Target, the bacterial molybdopterin synthase sulfur carrier subunit: MRVRLRFFAALRERMGARAERSVEPGTTVGALWRALVAERPELAATRVRFAVNETYVEPSHRLADGDEVAFFPPVSGGA

Starting antibody Fv, numbered sequentially along each chain (its residues are marked VH or VL below, and unmarked residues are the target's): VH: QVQLVESGGGLVQPGGSLRLSCAASGLTSGITVDNWVRQAPGKGLEWVSVIFRNGTTYYADSVKGRFTISRHNSKNTLYLEMNSLRPEDTAVYYCARVLVLQSGVDVVWGQGTTVTVSS VL: DIQLTQSPSSLSASVGDRVTITCQASQDISGLLNWYQQKPGKAPKLLIYDAVLLQTGVPSRFSASGSGTDFTFTISSLQPEDIATYYCQHYDVGSGGTWTFGGGTKVEIK

Predicted starting complex, target first:
Amino acid sequence: MRVRLRFFAALRERMGARAERSVEPGTTVGALWRALVAERPELAATRVRFAVNETYVEPSHRLADGDEVAFFPPVSGGA
Amino acid sequence: QVQLVESGGGLVQPGGSLRLSCAASGLTSGITVDNWVRQAPGKGLEWVSVIFRNGTTYYADSVKGRFTISRHNSKNTLYLEMNSLRPEDTAVYYCARVLVLQSGVDVVWGQGTTVTVSS
Amino acid sequence: DIQLTQSPSSLSASVGDRVTITCQASQDISGLLNWYQQKPGKAPKLLIYDAVLLQTGVPSRFSASGSGTDFTFTISSLQPEDIATYYCQHYDVGSGGTWTFGGGTKVEIK
């Protein structure tokens, strides 16, 4: 199945704003993130939050075909 | 299917050096990330170092500057070169391989090799 | 840097008891927390990843929950083969994917 990726803030600077990726059915957001980090270890320098289709999710969230997955650092103080 | 076997442990005096090896066997599909983790006698687990496929490495502060993690790709072998050893480095040393699967994550551990730093 | 505080450091329970172990992170870690079992003389074994997901082949009496900073690991009905030390673990995203372990919880049978 295919998902669309969006990267924000410091993650955007490293990965670009958007990408697409094929994943197996049942892939979780957390497993996807670990695969991205394993390919690009510098991503682990930034803490991460996840959203799917504009809703905050936990890493255990299972992806569906056509989902849009957002990765962004946590924002404190002004958020 | 993936098996890890550590070797190279032993008794060494403070200030000495050792090189640990971790031989991997079995088929590995996908991306791997390799770690060393140690456990002092009667104590908990302490992460030591990581090496990524692209050669990027990170170290615990307690070993930074003294230990070097490396990998020999053709031999499928992970190494930990330990210099300026101290009594507090006494531990069982495990290698641990993260298998990043498309639908999940697994971590495979070796049996451990014992390092004793004693005068 | 992330620190993990496990409670309790040890416990004794009877076969069939419900056992609960907690892990508190010093900062919000987004549920990127694993649970390991280590039996005496053996290497650790991954039981649960990403706070709640049971690894293949792990008995269903093991479960976990939590998010943010507060995480719980549960054995619903303690069995004799569950004698082990249990560790929570997070990789430290602020320092390049380094790992942090909790101090461990030793579980014994009364």

All structures here are computer models, and every effect on binding is predicted from them rather than measured.

## Mutant 1: VH S103K + VL G97M

Together, VH S103K + VL G97M are predicted to be advantageous. In CDR-H3, VH Ser103 only grazes the target loop at Gly26 and Thr27, whereas the longer lysine packs against Gly26. Position 97 of VL, in CDR-L3, brushes Ala44 as either glycine or methionine, and VL Val93 loses a backbone hydrogen bond with Ala45. The lysine's added reach is a plausible source of the gain, though neither change is tested alone. Both are carried forward in the best design so far.

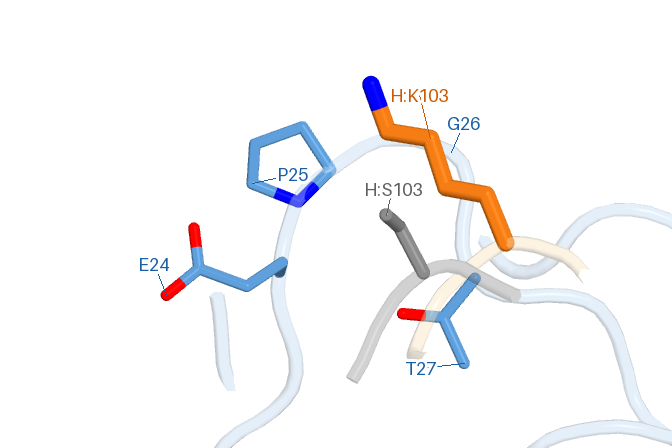
VH S103K beside target Glu24, Pro25, Gly26 and Thr27, with the old side chain gray, the new one orange and the target's residues blue. In every panel, a dashed line is a polar contact in that particular model; some don't hold up in repeat predictions, and the text doesn't count them.

## Mutant 2: VH N54W + Y58M + V105L, VL G31I

The combination VH N54W + VH Y58M + VH V105L + VL G31I is predicted to be severely damaging. Beforehand, VH Asn54 and VH Tyr58 of CDR-H2 lie at Pro41, VH Val105 of CDR-H3 rests on Arg34, and VL Gly31 of CDR-L1 skims Glu58 and Pro59. The mutant cannot be placed reliably on the target, so its contacts are unknown. Tryptophan and isoleucine may be too bulky for these sites, but no single change can be blamed.

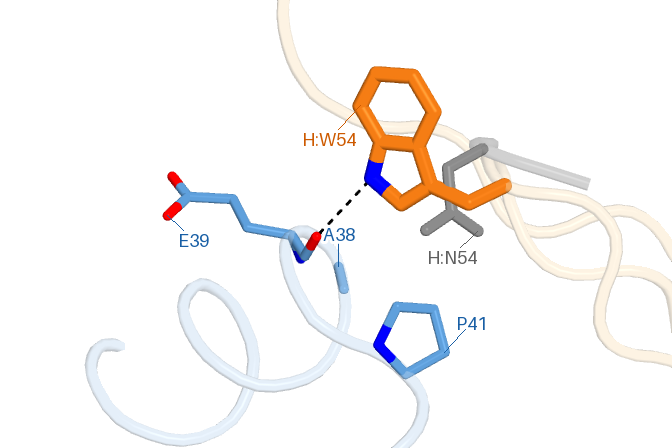
VH N54W with target Ala38, Glu39 and Pro41.

## Mutant 3: VL S30E + L53V + Y91M + G94D

VL S30E + L53V + Y91M + G94D is predicted to be highly damaging. In CDR-L1, VL Ser30 gives up its hydrogen bond to the Val48 backbone. The glutamate forms a salt bridge with Arg49, but VL Asp28 loses its own, so the ion pair is merely relocated. In CDR-L3, VL Met91 still lies against Arg34 but lacks the tyrosine's hydrogen bond, and VL Asp94 loses the glycine's light contact with Ala44 through Arg47. VL Val53, in CDR-L2, meets Ser60 as leucine did. The lost polar contacts may outweigh the new one.

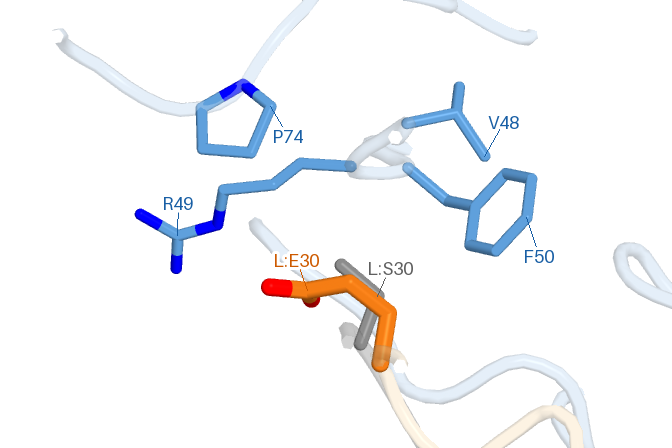
VL S30E with target Val48, Arg49, Phe50 and Pro74.

## Mutant 4: VL D50I + V52S

The CDR-L2 pair VL D50I + V52S is also predicted to be severely damaging, and it yields no dependable model of the complex. In the best design so far, VL Asp50 forms a salt bridge with Arg34 and lies against Pro59, while VL Val52 hardly reaches Ser60. Isoleucine cannot balance an arginine's charge, which makes the missing carboxylate the likelier cause.

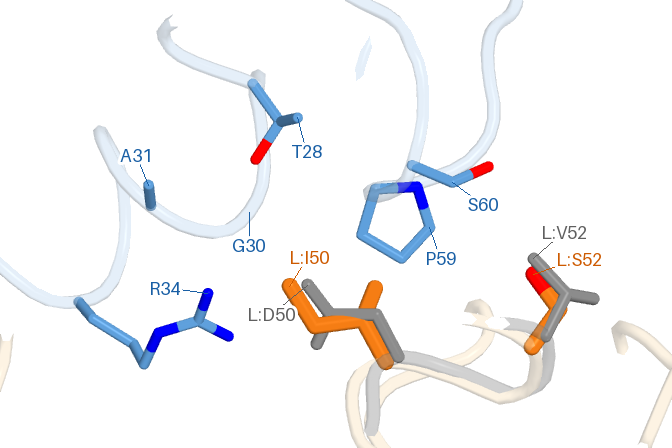
VL D50I + V52S laid onto the earlier design's pose, with target Thr28, Gly30, Ala31, Arg34, Pro59 and Ser60.

## Mutant 5: VL S30I + G96H

With VL S30I + G96H, the effect is predicted to be strongly damaging. VL Ile30 packs against Arg49 and Pro59 but has no hydroxyl to offer the Val48 backbone, and nearby VL Leu32 comes away from Phe50. In CDR-L3, VL His96 loses the glycine's slight contact with Ala44 and Ala45. The larger side chains may shift both loops, cancelling any benefit from the new hydrophobic contact.

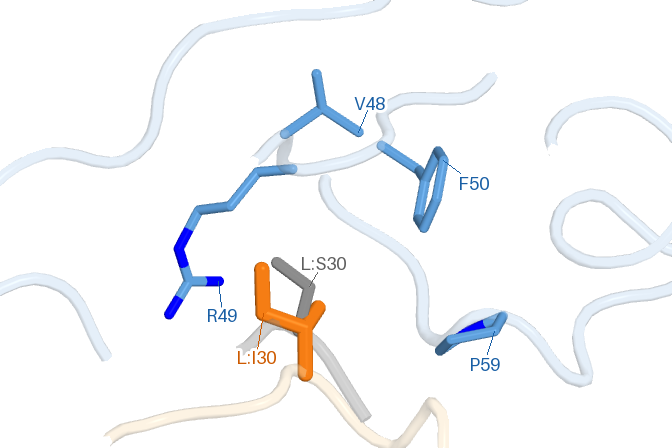
VL S30I with target Val48, Arg49, Phe50 and Pro59.

## Mutant 6: VH I31H + Q102D + V105L, VL G96S

VH I31H + VH Q102D + VH V105L + VL G96S is predicted to be very damaging. VH Gln102, in CDR-H3, lies against Glu24. Aspartate keeps that contact and hydrogen bonds to Thr27 through its backbone, but it brings a negative charge close to the glutamate, probably at a cost. VH Leu105 rests on Arg34 just as valine did. VH His31, in CDR-H1, and VL Ser96 both lose the faint contacts of their predecessors, so repulsion need not be the whole explanation.

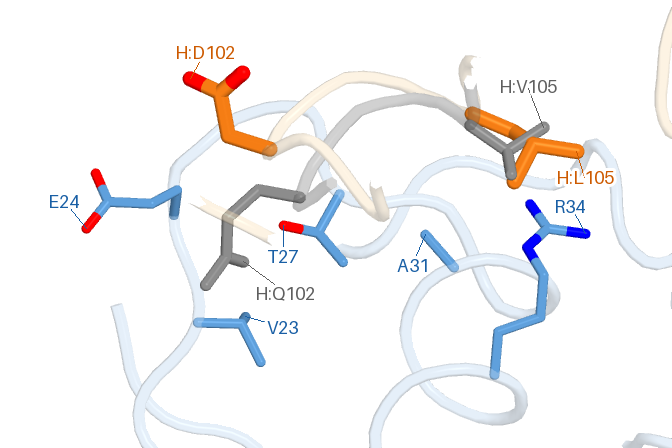
VH Q102D + V105L with target Val23, Glu24, Thr27, Ala31 and Arg34.

## Mutant 7: VL L32I + Y91H

Although chemically modest, VL L32I + Y91H is predicted to be highly damaging. VL Leu32, in CDR-L1, spans Phe50 and Pro59, but isoleucine, which branches closer to the backbone, keeps only Phe50. VL Tyr91 both packs against Arg34 and hydrogen bonds to it, whereas the shorter histidine scarcely reaches it. Shape and length seem to matter here, although the two effects cannot be separated.

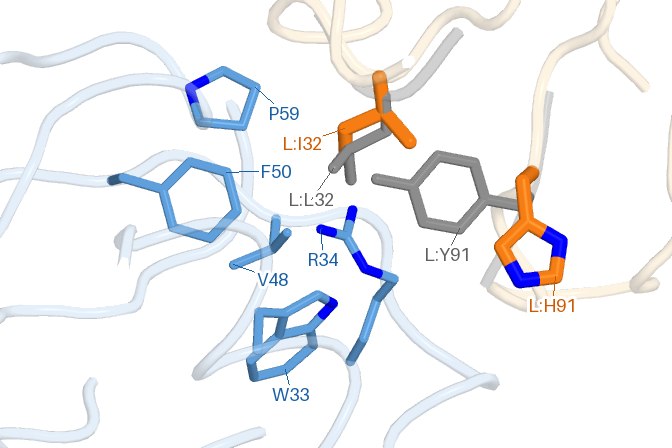
VL L32I + Y91H with target Trp33, Arg34, Val48, Phe50 and Pro59.

## Mutant 8: VH L101T + VL S30T

VH L101T + VL S30T is predicted to be damaging. Position 101 of VH, in CDR-H3, is only in glancing contact with Ala31 before and after. VL Thr30 retains a hydroxyl, yet packs against Arg49 instead of bonding to Val48, perhaps because its methyl group alters the fit. VL Gly31 and VL Ser67 gain hydrogen bonds to Glu58, while VH Lys103 leaves Gly26.

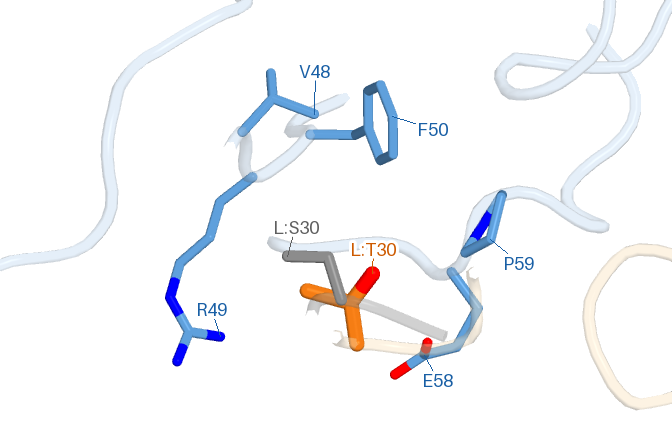
VL S30T with target Val48, Arg49, Phe50, Glu58 and Pro59.

## Mutant 9: VL L32A + G96L

The changes VL L32A + G96L are predicted to be strongly damaging. VL Ala32 loses Phe50 and only brushes Pro59, while VL Leu96 offers no more than a graze of Ala44. VL Ser30 switches its hydrogen bond from Val48 to Glu58. As in mutant 7, thinner hydrophobic packing at VL position 32 is a plausible cause, though every replacement of VL Gly96 so far also belongs to a poorer mutant.

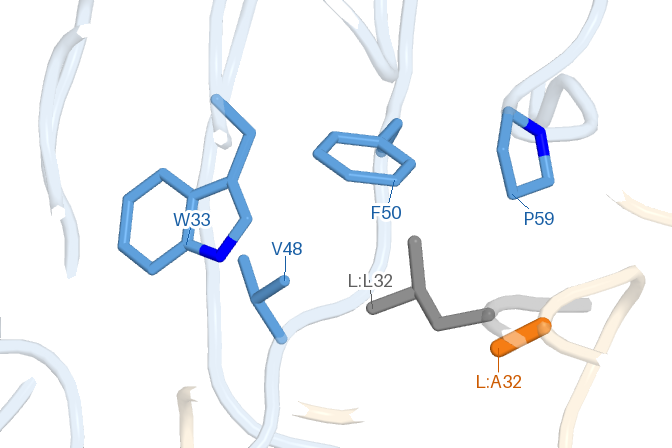
VL L32A with target Trp33, Val48, Phe50 and Pro59.

## Mutant 10: VH F52Y

On its own, VH F52Y is predicted to be advantageous. This CDR-H2 ring lies against Val37 and Pro41 on a helical part of the target, and tyrosine keeps the same partners. Its hydroxyl may suit a partly exposed edge, but the contacts do not explain the gain. The change joins VH S103K and VL G97M in the best design so far.

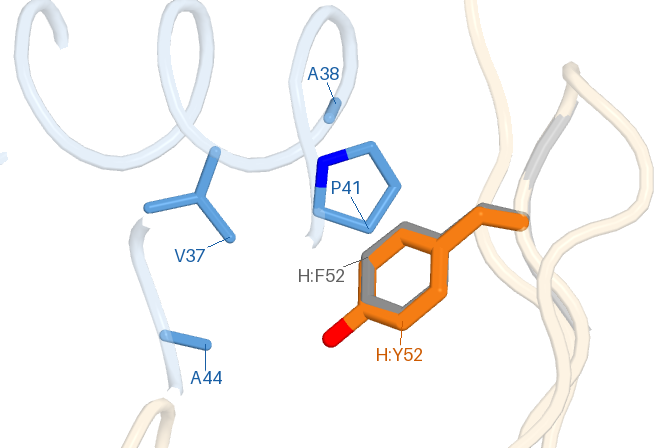
VH F52Y with target Val37, Ala38, Pro41 and Ala44.

## Mutant 11: VH Q102I + VL D28N

VH Q102I + VL D28N is predicted to be severely damaging. Neutral VL Asn28, in CDR-L1, cannot keep the aspartate's salt bridge with Arg49 and merely grazes Arg47. VH Ile102 stays against Glu24, but the backbone hydrogen bond to Thr27 disappears, as does the one from VH Gly104 to Arg34. Polar anchors are lost on both chains, and either side could account for the result.

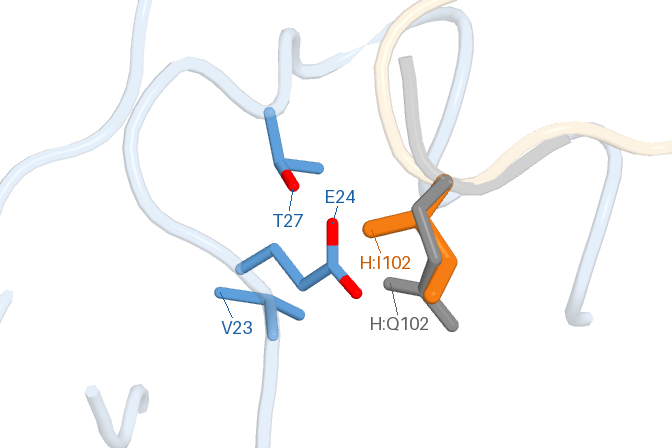
VH Q102I with target Val23, Glu24 and Thr27.

## Mutant 12: VL Y49S

The single framework change VL Y49S is predicted to be damaging. The tyrosine has only marginal contact with Arg34, and serine has no lasting contact with the target. The larger differences are in CDR-H3, where VH Lys103 loses its packing on Gly26 and its hydrogen bond to the Pro25 backbone, and VH Gly104 loses its bond to Arg34. The aromatic ring may therefore serve mainly to support that loop.

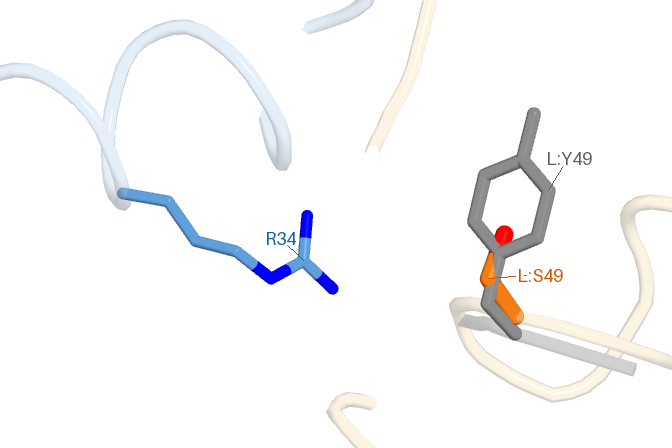
VL Y49S with target Arg34.

## Mutant 13: VH Q102I + K103P, VL S30G + M97T

For VH Q102I + VH K103P + VL S30G + VL M97T, the predicted effect is very damaging. VH Ile102 packs against Glu24 and Thr27 but again lacks the backbone hydrogen bond. VH Pro103 stays on Gly26 but, having no hydrogen bond donor, cannot bond to Pro25. VL Gly30 gives up the serine's contacts with Val48 and Phe50, while VL Thr97 brushes Ala44 much as methionine did. The loss of several hydrogen bonds probably outweighs the packing gained by VH Ile31 on Ala38 and Glu39.

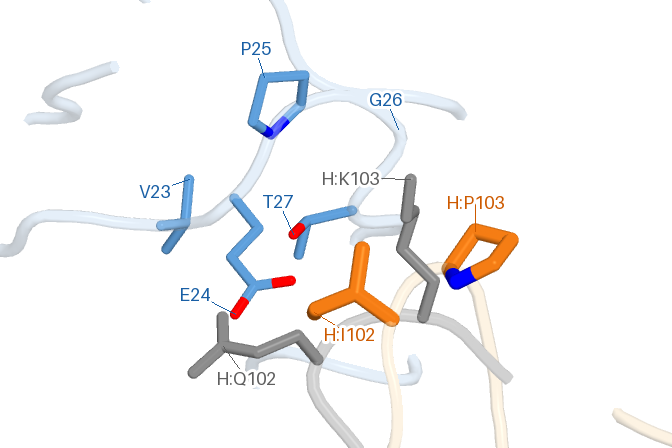
VH Q102I + K103P with target Val23, Glu24, Pro25, Gly26 and Thr27.

## Mutant 14: VH V105M

VH V105M is predicted to be tolerated, with no clear gain or loss. Methionine packs against Arg34 as valine does, suggesting that this site has room for a longer nonpolar side chain. The best design so far keeps valine.

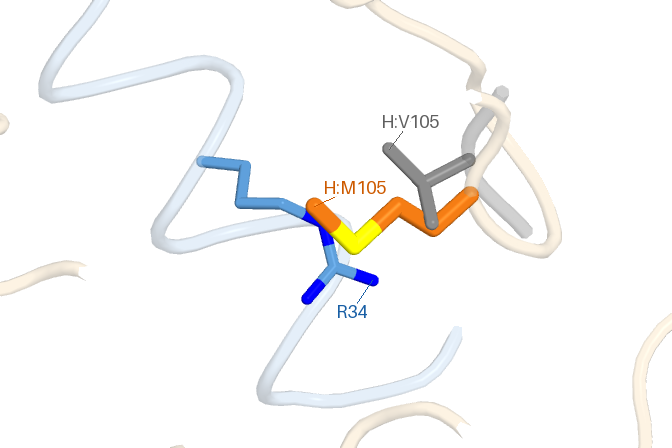
VH V105M with target Arg34.

## Mutant 15: VL G94A + W99D

In CDR-L3, VL G94A + W99D is predicted to be damaging. VL Gly94 lightly touches the stretch from Ala44 to Arg47, and alanine retains only Ala44 and Thr46. VL position 99 has no persistent target contact as tryptophan or aspartate, and VH Gly104 loses its bond to Arg34. Position 94 may need glycine's backbone freedom, which would also fit mutant 3, but the contacts leave the cause open.

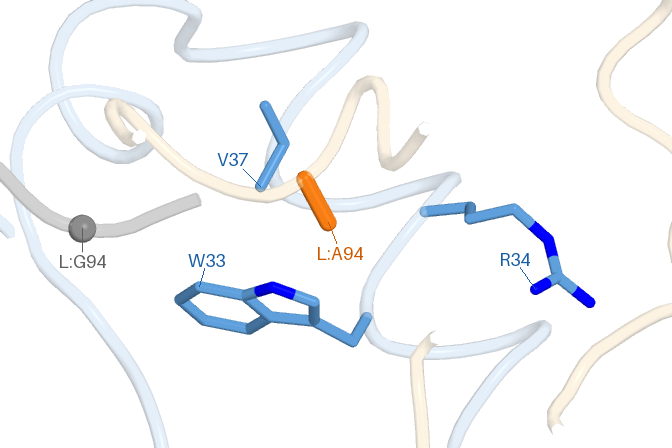
VL G94A, with the old binder laid onto the new pose, and target Trp33, Arg34 and Val37.

## Mutant 16: VL D92K

Reversing a CDR-L3 charge with VL D92K is predicted to be damaging. The aspartate packs against Val37, whereas lysine loses that contact and just skims Ala44. The bond from VH Gly104 to Arg34 is lost again. A long, positive side chain may sit poorly against this arginine-rich face, although no direct repulsion is seen.

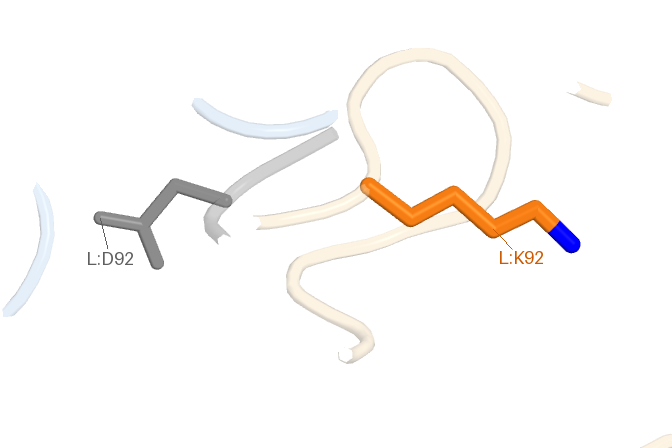
VL D92K, with the old binder laid onto the new pose and no target residue near enough to be drawn.

## Mutant 17: VH V105M, VL V93G + M97G + W99D

VH V105M + VL V93G + VL M97G + VL W99D is predicted to be advantageous, and all four changes are kept. VL Val93 only grazes Ala44 and Ala45, but glycine forms a backbone-to-backbone hydrogen bond with Arg47. VL Gly97, the starting residue restored, lightly meets Ala44 and Ala45. VH Met105 stays on Arg34, and VL Asp99 still has no stable target contact. Elsewhere, VL Ser67 gains a hydrogen bond to Glu58 and VL Ser30 loses its bond to Val48, which is thus not indispensable. A more pliable CDR-L3 may fit the target backbone better, but only V105M has been tested alone, and it was neutral.

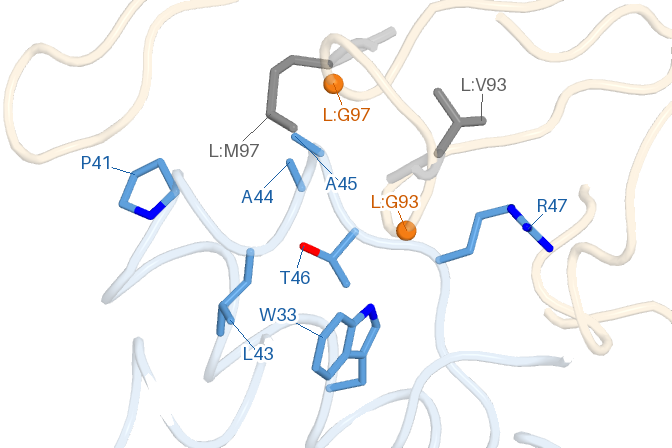
VL V93G + M97G with target Trp33, Pro41, Leu43, Ala44, Ala45, Thr46 and Arg47.

## The final design

Mutant 17 is the best design overall. It differs from the start by VH F52Y + S103K + V105M and VL V93G + W99D, and it is predicted to bind far better, through a confidently modelled interface.

Final sequence: VH: QVQLVESGGGLVQPGGSLRLSCAASGLTSGITVDNWVRQAPGKGLEWVSVIYRNGTTYYADSVKGRFTISRHNSKNTLYLEMNSLRPEDTAVYYCARVLVLQKGMDVVWGQGTTVTVSS VL: DIQLTQSPSSLSASVGDRVTITCQASQDISGLLNWYQQKPGKAPKLLIYDAVLLQTGVPSRFSASGSGTDFTFTISSLQPEDIATYYCQHYDGGSGGTDTFGGGTKVEIK

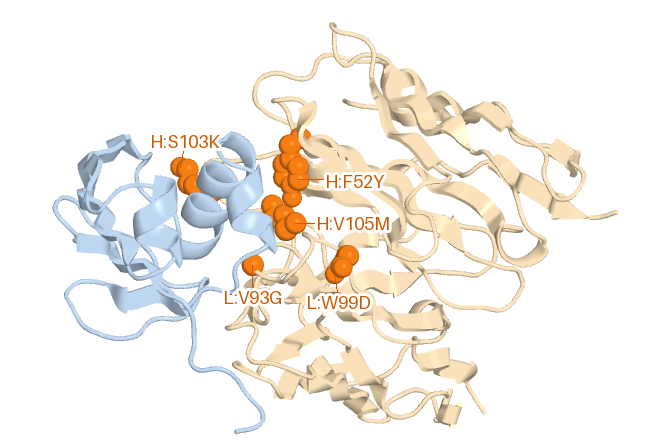
The whole final complex, with the target pale blue, the binder pale orange and the side chains that differ from the start as orange spheres.

## What the target wants

The predictions favor a binder that engages the target's arginines. Arg34 is met by a carboxylate at VL 50, tyrosine at VL 91, valine or methionine at VH 105 and the backbone of VH Gly104. Arg49 pairs with aspartate at VL 28, and Arg47 bonds to VL Gln27 and the backbone of VL Gly93. The hydrophobic patches are best served by leucine at VL 32, against Trp33, Phe50 and Pro59, and by tyrosine at VH 52, against Val37, Ala38 and Pro41. The loop from Glu24 to Thr27 suits glutamine and lysine at VH 102 and 103, while Ala44 through Arg47 suits a glycine-rich CDR-L3.

The predictions disfavor removing the aromatic ring at VL 49 or putting lysine at VL 92. With less certainty, since these changes came in combinations, they also argue against negative charge beside Glu24, neutralizing VL Asp28 or VL Asp50, and replacing VL Ser30, VL Leu32, VL Tyr91, VL Gly94 or VL Gly96.